# Side-chain recognition between a nanobody and a helix-hairpin-helix protein

The target was a helix-hairpin-helix domain-containing protein from Flavobacteriales, possibly a single domain of it: MPREKLTEEDLLKAGIGYSLIADTKYFSVKEIKNVFPNMKFNIDNIRDHPEIGRCVRVVDIEPMTDFDISIRKFNRKK

The starting binder was a nanobody: QVQLVESGGGSVQAGGSLRLSCAASGVTSDIDYMGWFRQAPGKQREFVAAINTGDGTTYYADSVKGRFTITRDNAKNTMYLQMDSLKPEDTAVYYCNAETPLDDTIVREYWGQGTQVTVSS

Backbone model:
Amino acid sequence: MPREKLTEEDLLKAGIGYSLIADTKYFSVKEIKNVFPNMKFNIDNIRDHPEIGRCVRVVDIEPMTDFDISIRKFNRKK
Amino acid sequence: QVQLVESGGGSVQAGGSLRLSCAASGVTSDIDYMGWFRQAPGKQREFVAAINTGDGTTYYADSVKGRFTITRDNAKNTMYLQMDSLKPEDTAVYYCNAETPLDDTIVREYWGQGTQVTVSS
């Protein structure tokens, strides 16, 4: 069984805002970052929505590894 | 979009060497990570090696340290995995992977279609 992964259901339970585009949910980037700051979100599509702003189709949600954190700290200073 | 194309896979005897290549094309300027994963039949995909495209720092799984070397050329569009002292347990499909960040926790991930590596005893 996958360990510590989250699913779309977890986003819905957390009340993350989304829009429906062609029956596909696109979740608010701002809310994802606010509610799940220590999770890495793999996405495959981006939309800009007039009410919720930048939103994304989420493919996978995993805990940030030490490797991920190391890369992000370096690249954030850019 | 980014497209990744692997090459260099094949069959070798134990103790042999192979060099895998991963050519990235498309909008590649935002790639902040390139790496290799592998998956043997009946096993979960596992991390092999990665390179931070910003500062060139490399990372290796313990199982390959000292035997595999990841590099990236000056054009910054092709990554290589030099695999030395190959063992039968290195047999797997090897996938090239890249990430482009939307921000520090949201990434767009790209994968190649994989290249088979087979190591015979």

The site combined a strand, around target Lys40 to Ile43, with helical surfaces bearing Val29, Ile32, Lys33, Phe67, Ile71, Arg72 and Phe74. The binder's CDR3 loop ran along the strand, while CDR1 and CDR2 faced the surface around target Phe67.

Nothing was measured at the bench: every structure and outcome was computed. Residues are numbered sequentially along each chain, not by an antibody scheme, and all swaps were in the binder.

1. Arg108Trp replaced a CDR3 arginine that lay against target Ile43 and Ile46. The variant was predicted to bind less avidly than the starting design. It had no reliable placement on the target, so contacts offered no explanation, though a rigid ring may fit poorly where a flexible chain had lain.

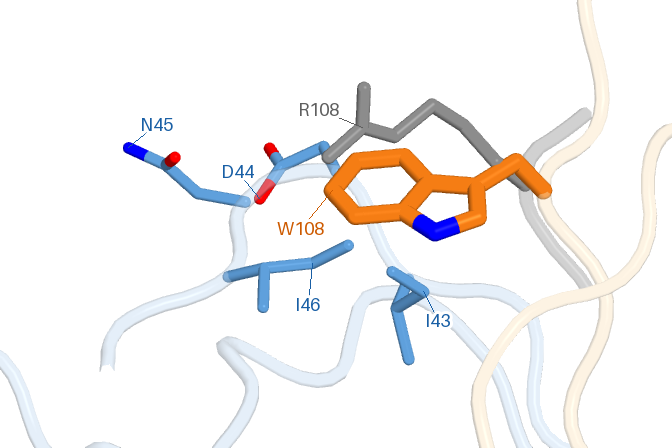
Arg108Trp is overlaid on the earlier pose near target Ile43 and Ile46, with the old side chain gray, the new one orange and target residues blue. The close-ups each come from a single predicted structure, whose polar contacts are dashed; the description keeps to bonds found in a majority of the models.

2. Ile106Asn altered a CDR3 residue nestled among target Val29, Ile32, Phe41 and Ile43. The computed outcome was negative for binding. No dependable pose emerged, but a polar amide would probably give up its water in this hydrophobic pocket for little return.

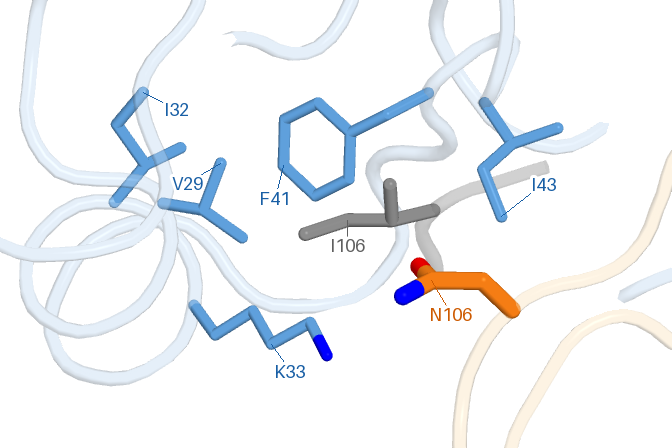
Ile106Asn is shown with target Val29, Ile32, Phe41 and Ile43.

3. Asp104Ser changed a CDR3 residue that touched target Arg76 and hydrogen-bonded through its backbone to target Arg72. It produced no net change in predicted binding and was not kept. Serine only grazed target Lys33, Arg72 and Asn75, suggesting that the aspartate's contacts were dispensable.

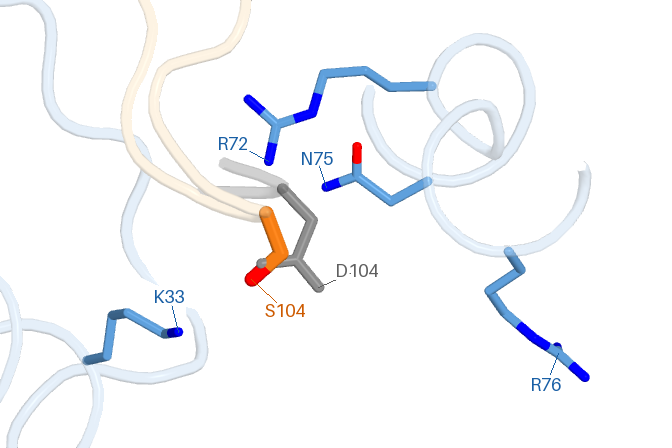
Asp104Ser is shown with target Lys33, Arg72, Asn75 and Arg76.

4. Tyr33Gln and Thr105Asn came together. Tyr33, in CDR1, rested on target Phe67 and Ile71, while Thr105, in CDR3, paired backbone to backbone with target Phe41. The modelled interface was plausibly more stable, and this became the best design so far. Gln33 kept both of tyrosine's partners. Asn105 kept the pairing and added hydrogen bonds to the backbone of target Phe36 and Met39. These may have anchored the loop, although neither swap was tested alone.

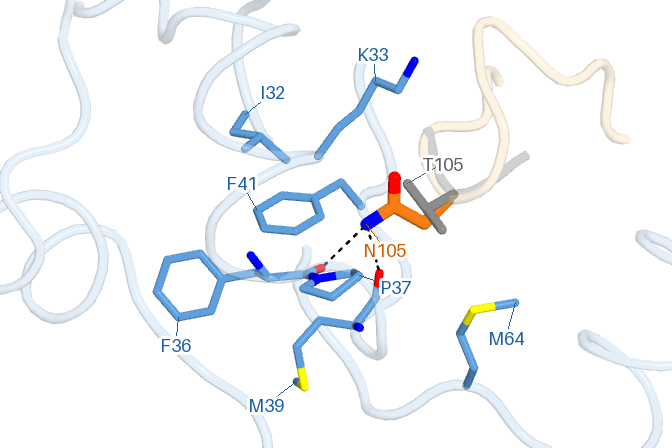
Thr105Asn is shown with target Phe36, Met39 and Phe41.

5. Asp55Glu lengthened a CDR2 side chain that leaned on target Phe74. The variant was expected to bind about as avidly as the best design so far and was set aside. Glutamate met the same ring with the same charge, apparently offering nothing new.

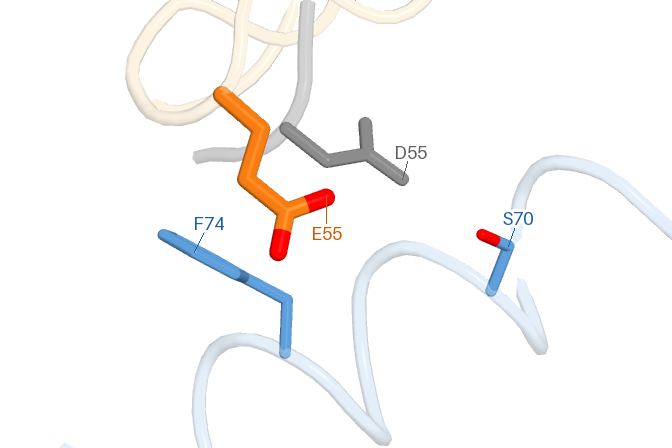
Asp55Glu is shown with target Ser70 and Phe74.

6. Ile106Trp returned to the isoleucine seated among target Val29, Ile32, Phe41 and Ile43. Against the best design so far, the computed outcome was strongly negative for binding. The binder could not be placed with confidence. Hydrophobicity alone seemed insufficient, and the indole was probably too large for the pocket.

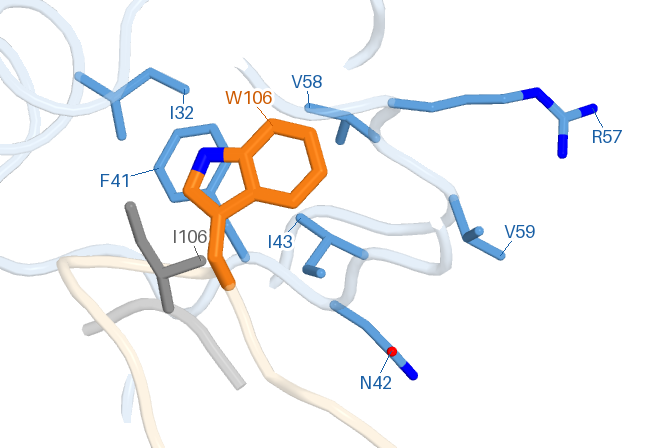
Ile106Trp is overlaid on the earlier pose near target Ile32, Phe41 and Ile43.

7. Pro101Ile replaced a CDR3 proline that only brushed target Asn75. It produced a gain in predicted binding and was carried forward. Isoleucine settled against target Ile71 and Arg72, while binder Leu102 moved from target Ile46 to Ile43. The added nonpolar contact was a likely cause, though removing proline may also have relaxed the loop.

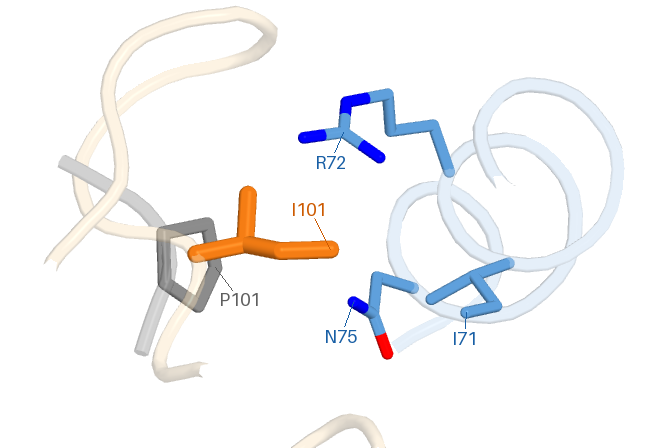
Pro101Ile is shown with target Ile71, Arg72 and Asn75.

8. Val107Leu enlarged a CDR3 residue that touched target Lys40 and Asn42 and paired with the backbone of target Phe41 and Ile43. The modelled interface was plausibly less stable, so valine stayed. Leucine retained these contacts, but binder Glu99 and Glu109 no longer lay snugly against target Lys40 and Asn42, respectively. Compact, β-branched valine probably suited the strand pairing better.

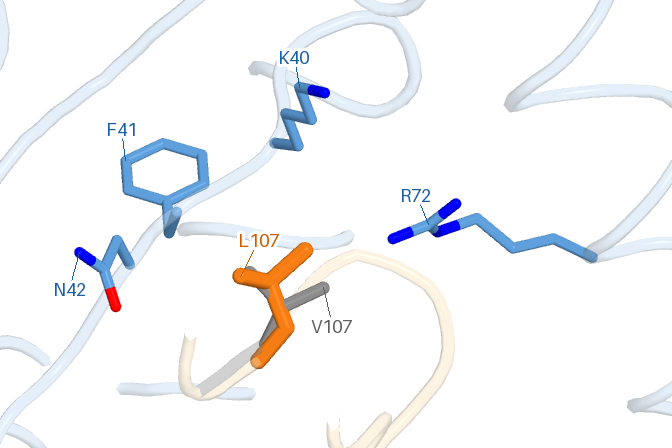
Val107Leu is shown with target Lys40, Phe41 and Asn42.

9. Asn52Ser was combined with Glu99Pro. Asn52, in CDR2, touched target Ile71, and Glu99, in CDR3, formed a salt bridge with target Lys40 while lying near the like charge of target Asp68. The variant was predicted to bind less avidly than the best design so far. Ser52 hydrogen-bonded to target Asn75, but Pro99 found no lasting partner. Losing the salt bridge may have mattered, though the pairing left the cause open.

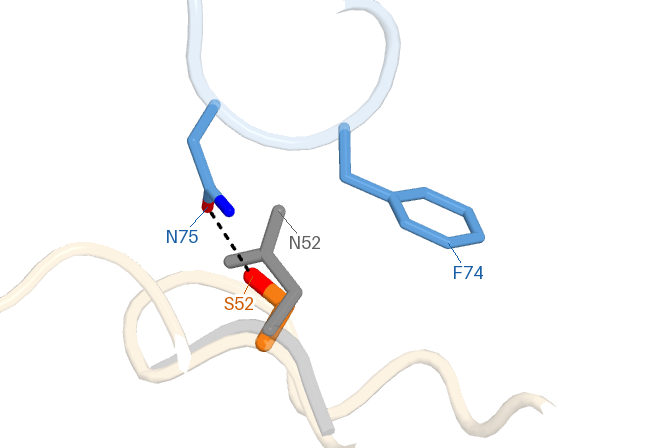
Asn52Ser is shown near target Phe74 and Asn75, with the old binder overlaid on the new pose.

10. Glu99Ser, made alone, again replaced the glutamate lying between target Lys40 and Asp68. The computed outcome was negative for binding. Serine held no stable contact with the target. The bridge to the lysine was apparently worth more than any relief from repulsion by the aspartate.

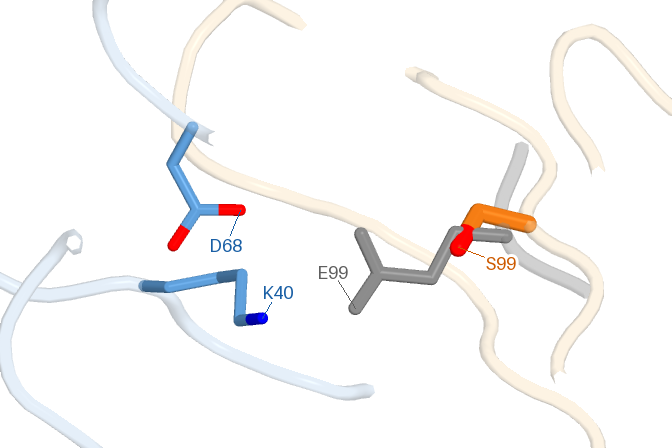
Glu99Ser is shown with target Lys40 and Asp68.

11. Ile51Trp accompanied Arg108Trp. Ile51, in CDR2, skimmed target Phe67, and Arg108 now sat lightly against target Asn42, Ile43 and Asp44. Introduced into the best design so far, the pair produced a loss in predicted binding. Trp51 remained marginal. Trp108 pressed on target Ile43, but binder Glu109 lost its backbone hydrogen bond to target Asn42. Disturbance by Trp108 would agree with the first variant, though Trp51 could have contributed.

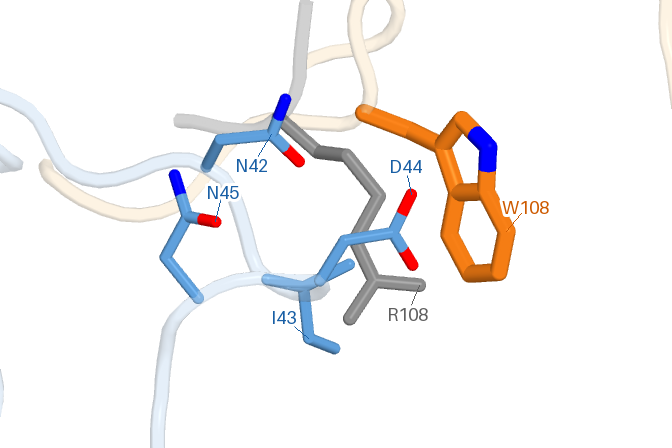
Arg108Trp is shown with target Asn42, Ile43 and Asp44.

12. Ala50Val and Ile101Arg changed a CDR2 alanine against target Phe67 and the isoleucine against target Ile71 and Arg72. The modelled interface was plausibly less stable. The pose shifted, leaving Val50 on target Ile71 and Arg101 on target Asn75. Either added bulk at position 50 or a positive charge near target Arg72 could have been responsible.

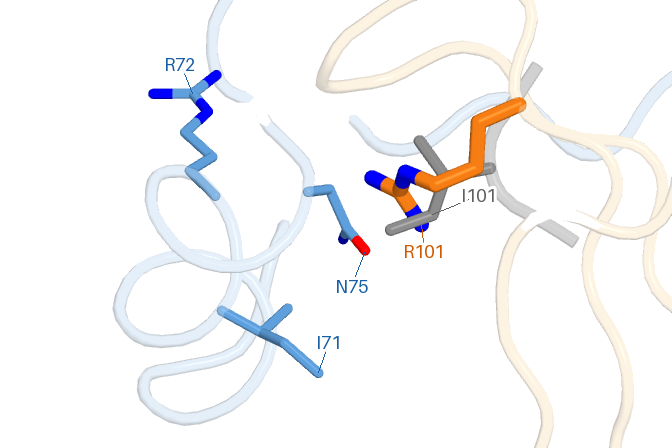
Ile101Arg is shown with target Ile71, Arg72 and Asn75.

13. Asp104Trp was paired with Glu109Ser, both in CDR3. Asp104 had a salt bridge with target Arg76 and a backbone hydrogen bond to target Arg72. Glu109 touched target Asn42 and bonded to it through the backbone. The variant was expected to bind about as avidly as the best design so far and was not adopted. Both backbone bonds survived, and Trp104 traded the salt bridge for contact with target Met64 and Arg72 and a hydrogen bond to the backbone of target Pro37. Both positions seemed tolerant, unless opposing effects cancelled.

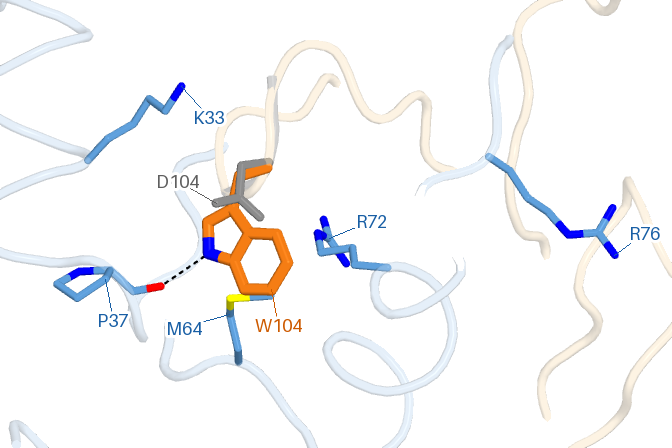
Asp104Trp is shown with target Pro37, Met64, Arg72 and Arg76.

14. Thr57Ile and Ile106Lys replaced a CDR2 threonine at the fringe of target Phe67 and the isoleucine against target Phe41 and Ile43. The computed outcome was strongly negative for binding. No credible pose was found. A charge in the hydrophobic pocket was the likelier cause, given the earlier swaps at 106, but it was not isolated.

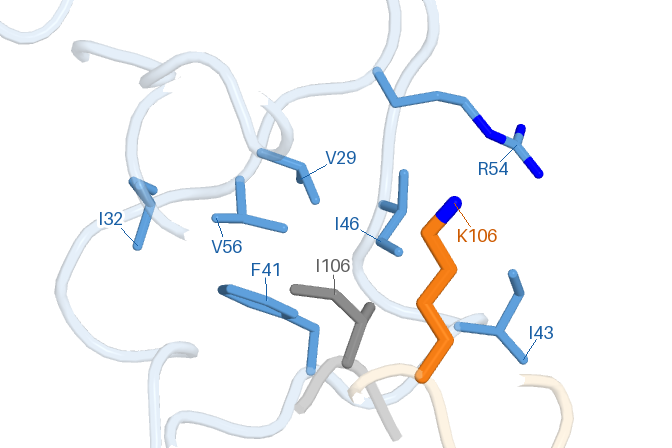
Ile106Lys is shown with target Val29, Ile32, Phe41 and Ile43.

15. Glu99Trp and Glu109Asn replaced the glutamates that engaged target Lys40 and Asn42, respectively. Together they produced a large loss in predicted binding. Trp99 spread over target Lys40, Phe67, Asp68 and Ile71 but could form no salt bridge, and Asn109 scarcely reached target Asn42. The broader contact apparently could not replace the polar interactions, though the blame could not be divided.

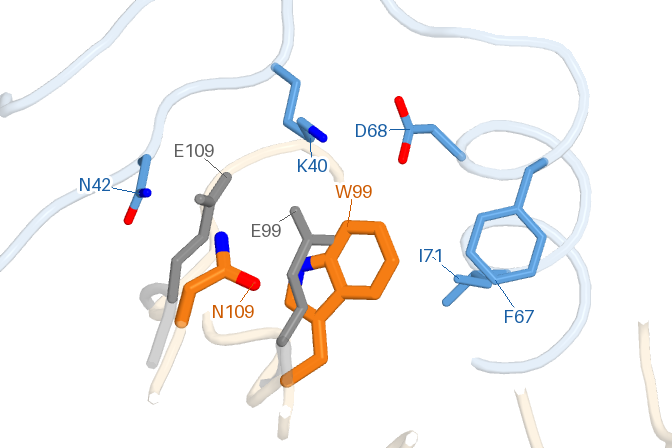
Glu99Trp and Glu109Asn are shown with target Lys40, Asn42, Phe67, Asp68 and Ile71.

16. Gln33Phe changed the CDR1 glutamine resting on target Phe67 and Ile71. The modelled interface was plausibly more stable, and the variant became the best design so far. Phe33 touched only target Ile71, but binder Phe47 now met target Phe67 and binder Tyr59 reached target Ile71. A nonpolar ring probably helped these aromatic residues close around the hydrophobic helical face.

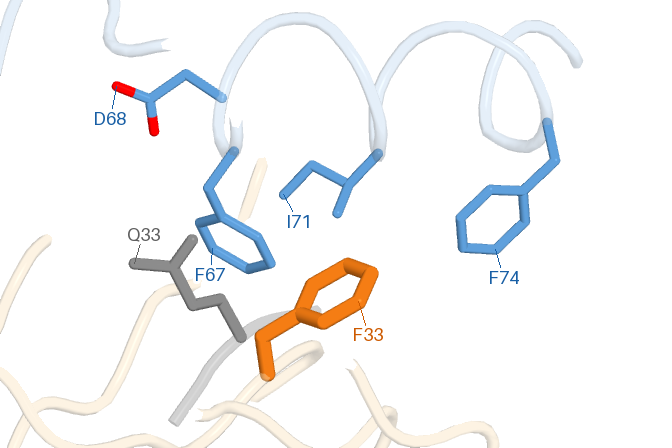
Gln33Phe is shown with target Phe67, Ile71 and Phe74.

17. Arg108Gly removed the side chain lying along target Ile43. The variant was predicted to bind far less avidly than the best design so far. Glycine made only glancing contact with target Asn42 and Ile43, while binder Glu109 loosened against target Asn42 and approached the like-charged target Glu62. Arginine probably supplied both a contact surface and a steadier backbone.

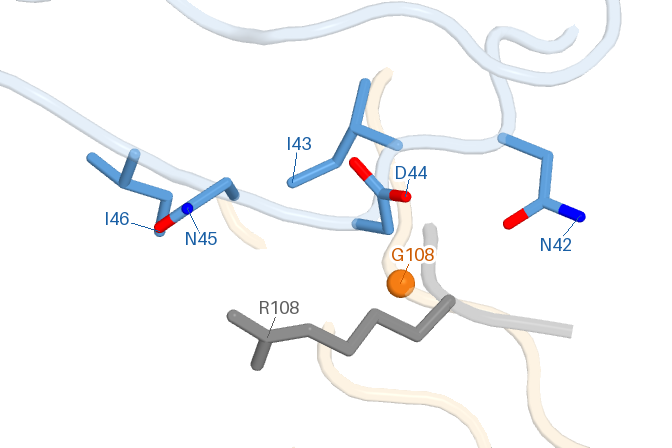
Arg108Gly is shown with target Asn42, Ile43 and Asp44.

18. Asn52Ser, now alone, changed a CDR2 residue that no longer had a regular target partner. The computed outcome was flat for binding, and asparagine stayed. Serine found no partner either. Although the background differed, this pointed toward Glu99Pro as the cause of the loss in variant 9.

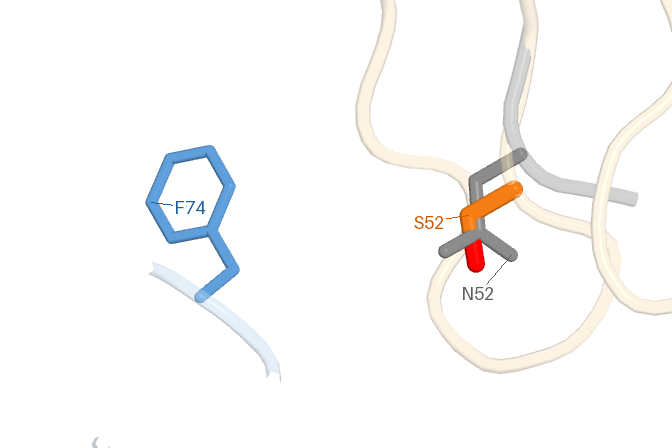
Asn52Ser is shown with target Phe74.

19. Ile106Ala shortened the pocket residue, then in contact with target Val29 and Ile43. It produced a large loss in predicted binding. Alanine hardly reached target Phe41 and Ile43, probably leaving the pocket underfilled.

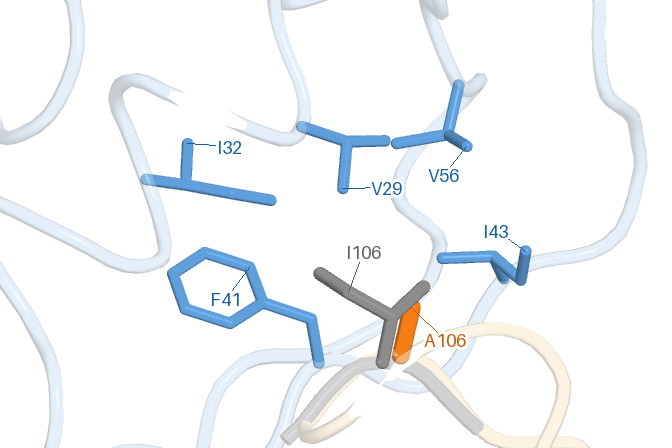
Ile106Ala is shown with target Val29, Ile32, Phe41 and Ile43.

The best design overall was variant 16, which differed from the start by Tyr33Phe, Pro101Ile and Thr105Asn. It was predicted to bind far better than the starting design, with moderate confidence in the modelled interface.

Its sequence was: QVQLVESGGGSVQAGGSLRLSCAASGVTSDIDFMGWFRQAPGKQREFVAAINTGDGTTYYADSVKGRFTITRDNAKNTMYLQMDSLKPEDTAVYYCNAETILDDNIVREYWGQGTQVTVSS

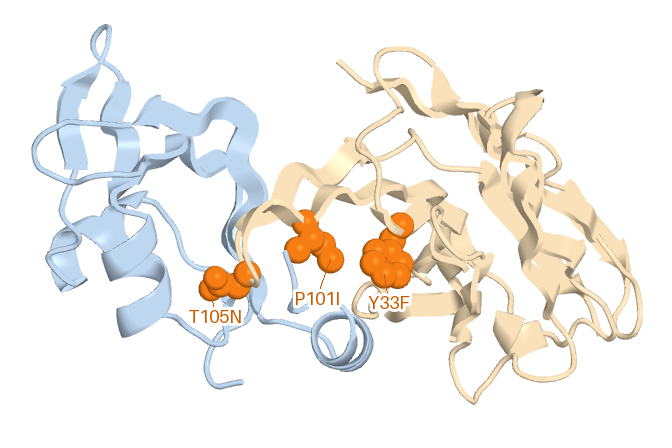
The final complex is shown with the target pale blue, the binder pale orange and the changed side chains as orange spheres.

The predictions favored a CDR3 paired along the target strand at Phe41 and Ile43. Binder position 106 needed a medium-sized hydrophobic side chain for the pocket beside target Val29 and Ile43, and isoleucine outdid the smaller, larger and polar replacements. Around it, the models preferred compact valine at 107, long, flexible arginine at 108, and glutamate at 99 to bridge to target Lys40. Asparagine at 105 bonded to the target backbone, although its benefit was never isolated.

On the helical face around target Phe67 and Ile71, the predictions favored nonpolar side chains, with phenylalanine at binder position 33 supported by Phe47 and Tyr59. Isoleucine was preferred to proline at 101, though its contacts did not persist in the final model. Binder positions 52, 55 and 104 tolerated the swaps made there alone, without predicted gain. The changes to avoid were replacing Ile106, removing the charge at 99, lengthening Val107, and putting glycine or tryptophan at 108.